Researcher: The target is a DDE-type integrase/transposase/recombinase from Enterocloster, possibly a single domain of it: MGRDFEAETIHQKWCTDITCIHVQKEGWTYLASVMDLCSRKTIGYAYGTSMTAELAVEAVKNACLNVRNTQGILLHSDLGSQYTSQAFESYLHSQGILHSAVKGIPMTTPA

The starting antibody Fv, with each chain numbered sequentially, is: VH: EVQLQQSGAELARPGASVKLSCKASGYTFTDYFMQWVKQRPGQGLEWIGAIDPEDGDTRYIQNFKGKATLTADKSSSTAYMQLSSLASEDSAVYYCARFSFSGNGHSKAYWGQGTSVTVSS VL: DIVMTQSPASLSMAIGEKVTIRCITSTDVHFFINWYQQKPGEPPKLLISEHNRLQPGVPSRFSSSGYGTDFVFTIENMLSEDVADYYCLQLASEPYTFGGGTKLEIK

Structure prediction before any mutation:
């Protein structure tokens, strides 16, 4: 097996992150996204005005909508409080998704 | 009902300046940036820049720095664009528009009817 | 500045055919793509906003798809009233930039 951020099949390994986006007259907004590491495509996202655990959960929920079986998927994130929260961990556990939280994972530049 | 009413057609000589206006109604003028867009005859759309009417903050694409000057008057809910040192390539229709991304994901767009500027010697 | 590459520049289609227009961005614009229709002598009209969201009152034969850098605009079952110029616009980063446009004509 190569590095943790390489996947041979779709829906084996996912990566999630939150990007800050500045919007005219609204200020900073936040985009939570989930990328499949095989296809390198964003498979779910959520957008809002607060960087919260609920936003992170919603992005994963949206990714799961198009996947029949989420058991055993490995989801990578950084150590942000939204990813270490009880709400986020509980949702992943409910879907059978395994969580790897590490420092400094960029969504657009796989390590 | 949101409406953007632009000033009438302009005829100008090379080297002159014109000032175009865009009067907004049907919404709180200072809540949104006002965008300006150029379209040469038979050509595509080109973003010029934008102004925040609340504090006068402006944005310009590089090609229009020094060419266009955006201002706004809160009391009359009117945005202005001055074009300076006019040349033949400035002959175009100029639109004001309110288009921006909404944080709630339900963006809308409103455009003025356009103002034709013709530069001829 | 984000470069927007829109293709084709012109397209002739028969009534009832499917129209496909692409917009490729030089950097990731996520879902911040808008699609505009413009008829002669008129201002642009927003058909599809961010999240590939169809605007109210726009017929369902119009749609778009894509995320990131590759976007597709589709008209199912071309009608004569669809003859217009079409533009993509990115709102992810200033300066905002339009695609070069697609002139859609009846064959």
């Amino acid at each position: 097996m190569g590095r943790d951020f390489e996947a041979e099949t779709i829906h084996q390994k996912w990566c999630t992150d939150i990007t800050c986006i500045h919007v005219q007259k609204e200020g900073w907004t936040y985009l939570a996204s989930v990328m499949d590491l095989c296809s390198r495509k964003t498979i779910g996202y959520a957008y809002g005005t607060s960087m919260t655990a609920e936003l992170a959960v919603e992005a994963v929920k949206n990714a799961c909508l198009n996947v029949r079986n989420t058991q055993g998927i490995l989801l990578h994130s950084d150590l942000g409080s939204q990813y270490t929260s009880q709400a986020f961990e509980s949702y992943l556990h409910s879907q059978g998704i395994l969580h790897s939280a590490v420092k400094g994972i960029p969504m657009t530049t796989p390590a | 009902e949101v409406q953007l009413q632009q000033s009438g057609a302009e005829l100008a000589r090379p080297g002159a300046s014109v000032k175009l206006s865009c009067k907004a109604s049907g919404y709180t003028f200072t809540d949104y940036f006002m965008q300006w867009v150029k379209q040469r005859p038979g050509q595509g759309l080109e973003w010029i820049g934008a102004i925040d009417p609340e504090d006068g903050d402006t944005r310009y694409i590089q090609n229009f720095k020094g060419k266009a000057t955006l201002t706004a008057d809160k009391s009359s809910s009117t945005a202005y664009m001055q074009l300076s040192s006019l040349a033949s390539e400035d002959s175009a229709v100029y639109y004001c528009a309110r288009f921006s991304f909404s944080g709630n994901g339900h963006s809308k767009a409103y455009w003025g009817q356009g103002t034709s500027v013709t530069v001829s010697s | 500045d984000i470069v927007m590459t829109q293709s084709p520049a012109s397209l002739s289609m028969a009534i009832g055919e499917k129209v496909t227009i692409r917009c490729i961005t030089s950097t990731d614009v996520h879902f911040f793509i808008n699609w505009y229709q413009q008829k002669p002598g008129e201002p642009p009209k927003l058909l599809i906003s961010e999240h590939n969201r169809l605007q109210p009152g726009v017929p369902s034969r119009f749609s778009s798809s894509g995320y990131g850098t590759d976007f597709v605009f589709t008209i199912e079952n071309m009608l004569s009233e669809d003859v217009a110029d079409y533009y993509c616009l990115q709102l992810a980063s200033e300066p905002y930039t339009f695609g070069g446009g697609t002139k859609l004509e009846i064959k």

Modeller: All structures and binding effects here are predictions from modelled interfaces, not measurements.

Researcher: What do VH Phe33Asp and VL Phe32Tyr do together?

Modeller: Predicted binding is far weaker. In the starting design, our template for now, VH Phe33 in CDR-H1 rests against target Gln24 and Lys25, and VL Phe32 in CDR-L1 against target Ile21. The variant has no reliable placement, and either swap could be responsible.

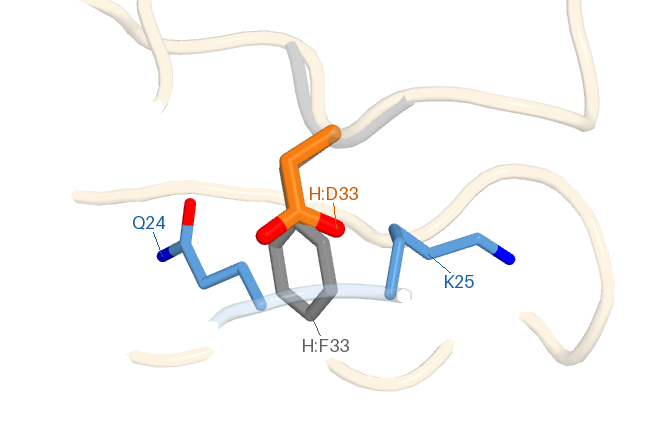
VH Phe33Asp laid onto the template's pose near target Gln24 and Lys25, with the old side chain gray, the new one orange and target residues blue. Only one of the repeated predictions is pictured each time, with dashes for its possible hydrogen bonds; only those that persist from model to model count as bonds in the text.

Researcher: What about VH Asp52Leu with VH Gly103Leu?

Modeller: That design is a poorer predicted binder. VH Leu52 in CDR-H2 still touches target Lys25 but cannot form the aspartate's salt bridge. In CDR-H3, VH Leu103 trades glycine's backbone hydrogen bond to target Glu26 for packing against Glu26, Thr29 and Tyr47. VH Thr30 also loses its backbone hydrogen bond to Lys25. The added packing apparently fails to repay the polar bonds.

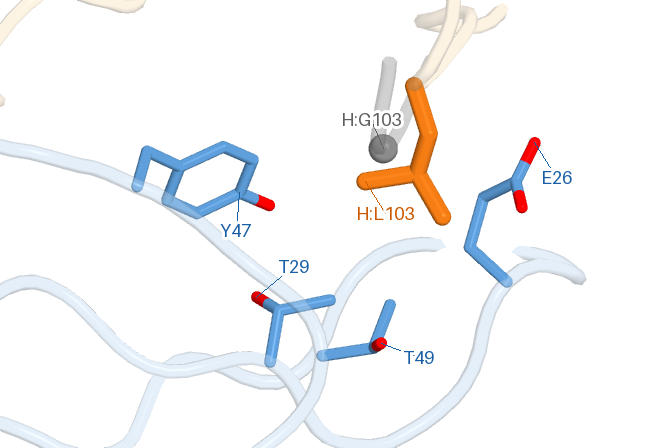
VH Gly103Leu with target Glu26, Thr29, Tyr47 and Thr49.

Researcher: And VH Phe33Asp paired with VL Phe31Pro?

Modeller: Predicted affinity falls sharply, and the binding position becomes uncertain. VL Phe31 in CDR-L1 normally lies against target Leu31, Tyr45 and Tyr47, a greasy strand surface that proline probably covers poorly. However, the VH ring beside target Gln24 and Lys25 is gone too.

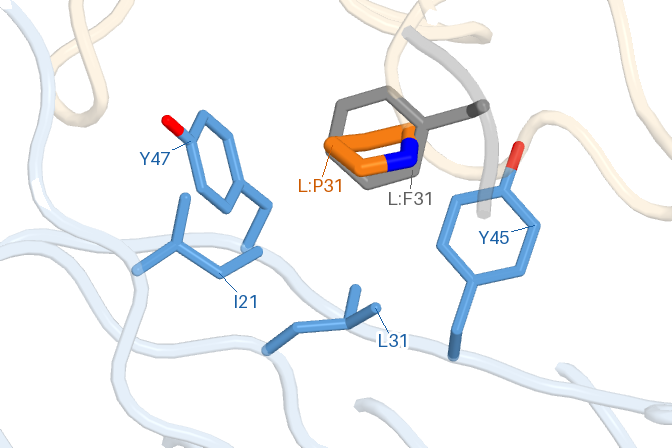
VL Phe31Pro with target Ile21, Leu31, Tyr45 and Tyr47.

Researcher: How do VH Phe101Asp and VL His30Gly fare?

Modeller: They bring a large predicted loss, with no dependable pose. In the template, VH Phe101 in CDR-H3 meets target Val23 and Tyr47, and VL His30 in CDR-L1 meets target Leu31. A charge and a missing side chain both seem poor matches for these hydrophobic partners.

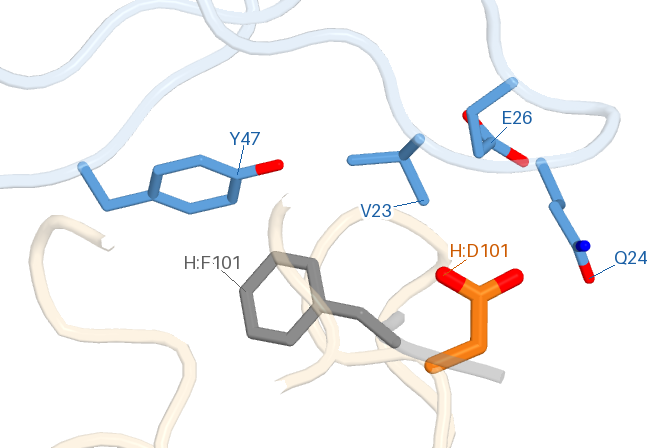
VH Phe101Asp with target Val23, Gln24, Glu26 and Tyr47.

Researcher: What happens with VH Gln35Arg and VL Asp28Ser?

Modeller: This is expected to be a much weaker binder, and its placement is unresolved. VH Gln35 only grazes target Gln24, as VL Asp28 does target Thr108, so lost contacts hardly explain it. Arginine may be too bulky there, but that is a guess.

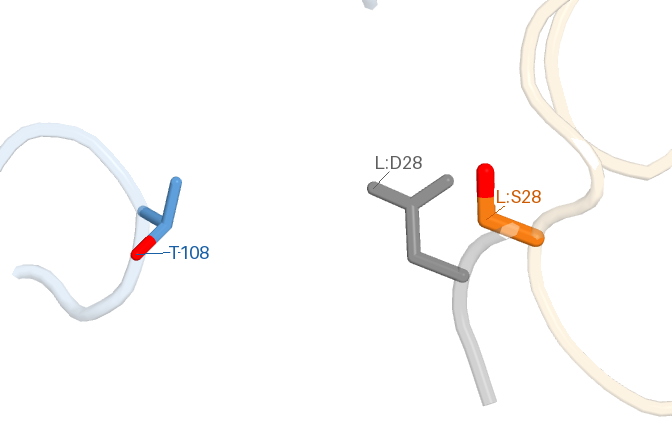
VL Asp28Ser with target Thr108.

Researcher: And VL Phe32Tyr alone?

Modeller: Predicted binding is far weaker, again without a trustworthy pose. The swap adds just a hydroxyl to the ring touching target Ile21, suggesting a snug, nonpolar site. It could account for the first design's loss by itself.

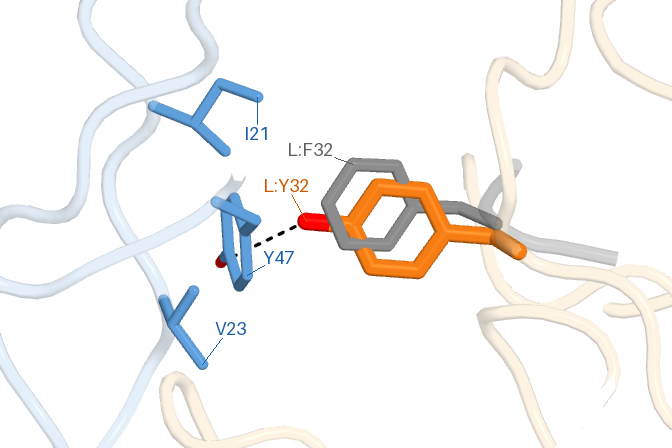
VL Phe32Tyr with target Ile21, Val23 and Tyr47.

Researcher: What does VH Asp52Trp do?

Modeller: Predicted affinity is about unchanged, so the template stays. Tryptophan lies against target Lys25, but the salt bridges from VH positions 52 and 54 disappear, along with VH Thr30's hydrogen bond and VH Phe33's contact with target Gln24. VH Asp55 now pairs with Lys25 and VH Arg59 hydrogen-bonds to Gln24, which seems to compensate.

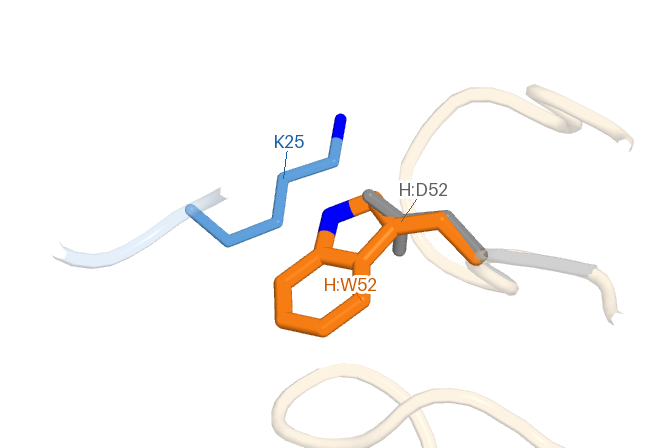
VH Asp52Trp by target Lys25, with the old binder laid onto the new pose.

Researcher: How about VH Asp52Leu with VL Phe31Lys?

Modeller: It is a much poorer predicted binder, with no settled position. It removes a salt bridge to target Lys25 and puts a charge where a ring met target Leu31, Tyr45 and Tyr47. Since the earlier VH Leu52 design kept its pose, I suspect the new lysine, though it isn't isolated.

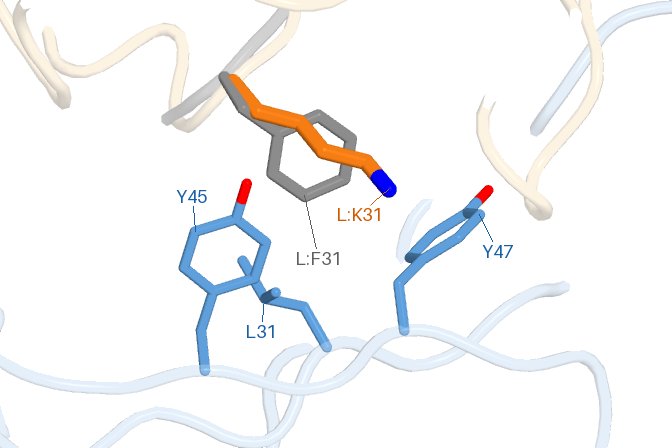
VL Phe31Lys laid onto the template's pose near target Leu31, Tyr45 and Tyr47.

Researcher: What about VL Ala92Met?

Modeller: Predicted affinity rises. The alanine in CDR-L3 has no consistent target contact, whereas methionine reaches target Ile21. Its long, flexible, nonpolar side chain probably fills spare room beside the isoleucine. This design becomes the template.

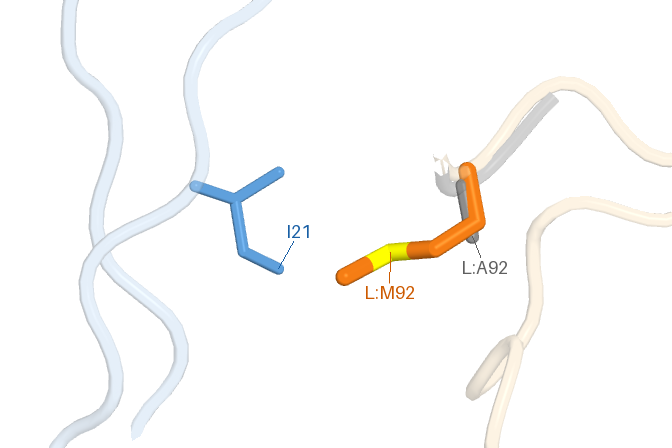
VL Ala92Met with target Ile21.

Researcher: On that template, what do VH Phe33Tyr and VH Phe101Leu do?

Modeller: Predicted binding stays about level, and neither swap is kept. VH Tyr33 preserves the ring's contacts with target Gln24 and Lys25, whose polar surroundings may accommodate a hydroxyl. VH Leu101 holds target Val23 but loses Tyr47.

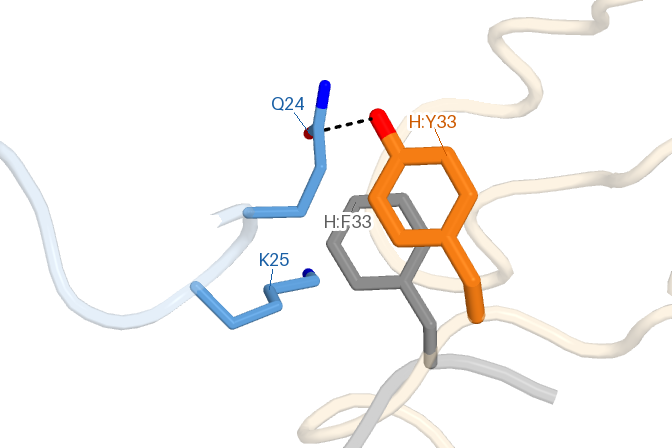
VH Phe33Tyr with target Gln24 and Lys25.

Researcher: And VH Phe101Tyr with VL Phe31Tyr?

Modeller: The predicted loss is large, and the pose becomes uncertain. Both original rings touch target Tyr47, with the VH ring also on Val23 and the VL ring on Leu31 and Tyr45. Burying a hydroxyl may be costly at either site.

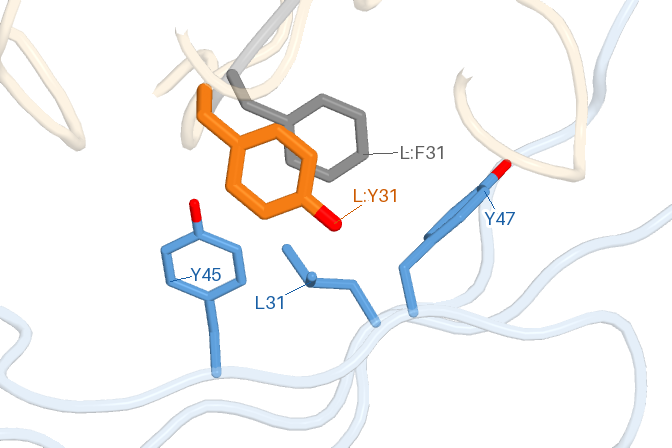
VL Phe31Tyr with target Leu31, Tyr45 and Tyr47.

Researcher: What comes of VH Phe33Arg and VL His51Tyr?

Modeller: Predicted affinity drops steeply. VH Arg33 keeps target Gln24 but loses Lys25, whose like charge may repel it. In CDR-L2, VL Tyr51 lies against target Tyr45 and now Tyr47, but lacks histidine's hydrogen bond to Tyr45. The two effects can't be separated.

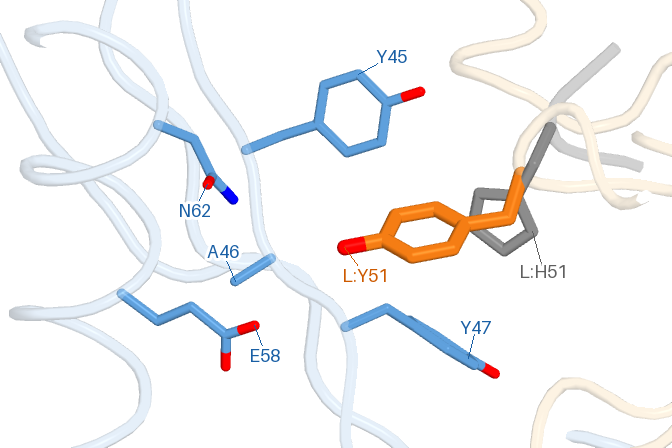
VL His51Tyr with target Tyr45, Ala46, Tyr47, Glu58 and Asn62.

Researcher: How does VH Tyr32Leu fare?

Modeller: There is no real predicted change, and the template stands. This CDR-H1 tyrosine only brushes target Lys25, and leucine makes no lasting contact, so the position appears peripheral.

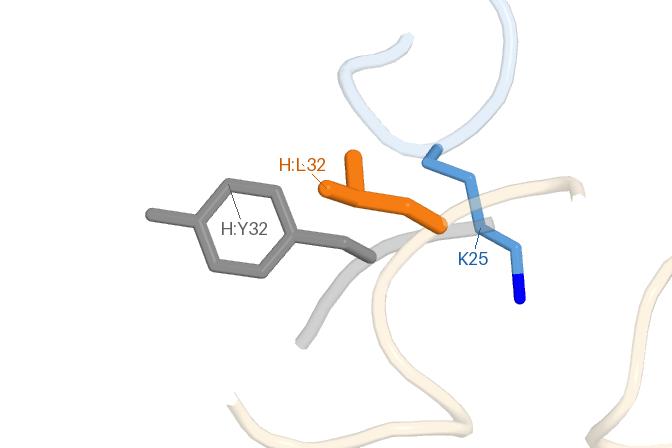
VH Tyr32Leu with target Lys25.

Researcher: What about VH Phe33Ile with VL Phe31Tyr?

Modeller: That is expected to be a far weaker binder. VH Ile33 keeps target Lys25 but loses Gln24, which gains a hydrogen bond from VH Arg59. VL Tyr31 retains target Leu31, Tyr45 and Tyr47. Such modest shifts don't fully explain the loss; the missing VH ring or the added VL hydroxyl could matter.

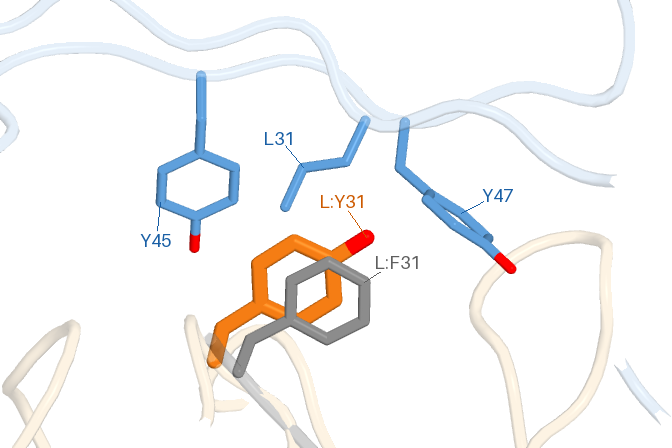
VL Phe31Tyr against target Leu31, Tyr45 and Tyr47.

Researcher: And VH Tyr32His with VH Ser102Pro?

Modeller: Predicted binding is stronger, and both swaps enter the template. VH His32 skims target Lys25 as tyrosine did. In CDR-H3, a serine that hardly reached target Glu26 becomes a proline resting on target Tyr47, while VH Phe101 shifts from Tyr47 to Gln24. Proline suits an aromatic face and may stiffen the loop, though its contribution isn't isolated.

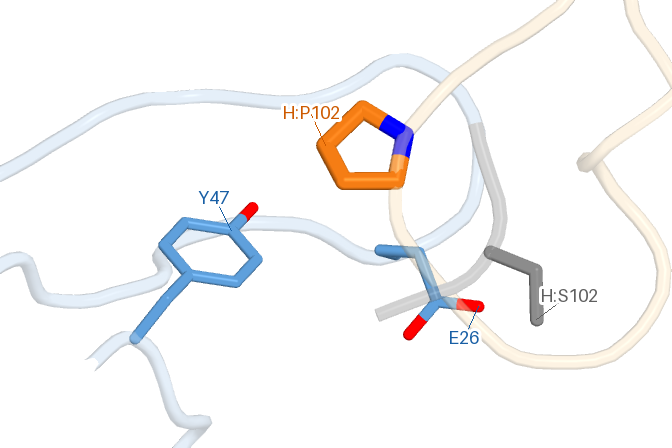
VH Ser102Pro with target Glu26 and Tyr47.

Researcher: What do VL His51Arg and VL Tyr96Phe do?

Modeller: They give a predicted gain and are both carried forward. VL Arg51 gives up histidine's hydrogen bond and packing with target Tyr45, leaving only a glancing contact. VL Phe96 in CDR-L3 sits against target Gln24, as the template's tyrosine does. These contacts don't explain the gain, although shedding a buried hydroxyl might help.

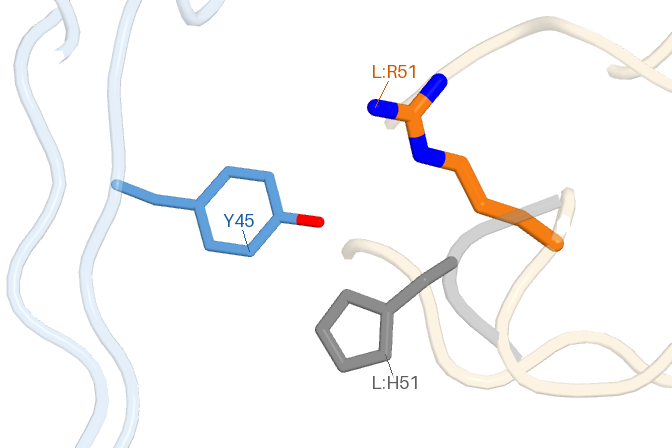
VL His51Arg with target Tyr45.

Researcher: How about VH Phe101Leu with VL Glu94Lys?

Modeller: It is a far poorer predicted binder. VH Leu101 leaves target Val23 and Gln24 for Glu26, while VL Lys94 in CDR-L3 still hydrogen-bonds to Gln24. VL Arg51 gains target Tyr47, but VH Pro102 loses it, VL Met92 loses Ile21, and VH Gln35 loses a hydrogen bond to Gln24. Leucine was tolerated in an earlier pairing, so the charge reversal or the changed template may be responsible.

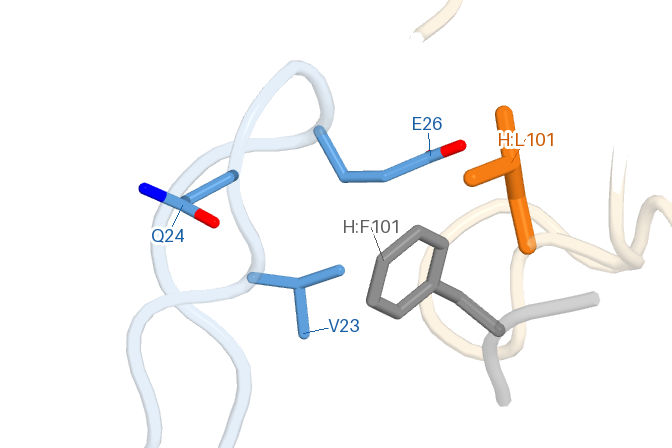
VH Phe101Leu with target Val23, Gln24 and Glu26.

Researcher: Which design is best overall?

Modeller: The one carrying VH Tyr32His and Ser102Pro with VL His51Arg, Ala92Met and Tyr96Phe. It is a far better predicted binder than the start, with a confidently modelled interface.

Its sequence is: VH: EVQLQQSGAELARPGASVKLSCKASGYTFTDHFMQWVKQRPGQGLEWIGAIDPEDGDTRYIQNFKGKATLTADKSSSTAYMQLSSLASEDSAVYYCARFSFPGNGHSKAYWGQGTSVTVSS VL: DIVMTQSPASLSMAIGEKVTIRCITSTDVHFFINWYQQKPGEPPKLLISERNRLQPGVPSRFSSSGYGTDFVFTIENMLSEDVADYYCLQLMSEPFTFGGGTKLEIK

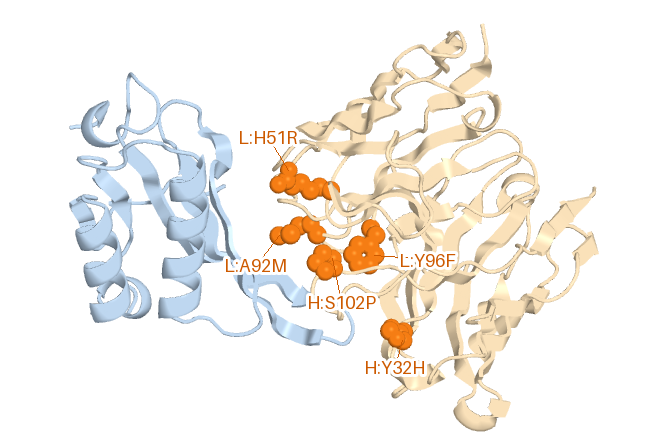
The final complex, with the target pale blue, the binder pale orange and side chains that differ from the start as orange spheres.

Researcher: What does this target want from a binder?

Modeller: The predictions favor nonpolar cover for its strands. Target Ile21 takes VL Phe32 and Met92, Val23 takes VH Phe101, and Leu31, Tyr45 and Tyr47 take VL Phe31. Around them, VH Pro102 and VL Phe32 meet Tyr47, VL His30 meets Leu31, and framework VL Tyr67 meets Thr42 and Tyr45.

At the target's loop, they favor rings plus polar partners. VH Phe33 spans Gln24 and Lys25, and tyrosine appears acceptable there. Lys25 pairs with acidic VH Asp52 and Glu54 and the VH Thr30 backbone, though an alternative arrangement does about as well. Gln24 hydrogen-bonds with VH Gln35 and VL Glu94 and touches VL Phe96 and VH Phe101.

The clearest thing to avoid is a hydroxyl on VL Phe32. On the evidence of paired swaps only, the predictions also disfavor replacing VL Phe31, losing the ring at VH 33, making VH 101 more polar, and placing positive charge at VH 35 or VL 94.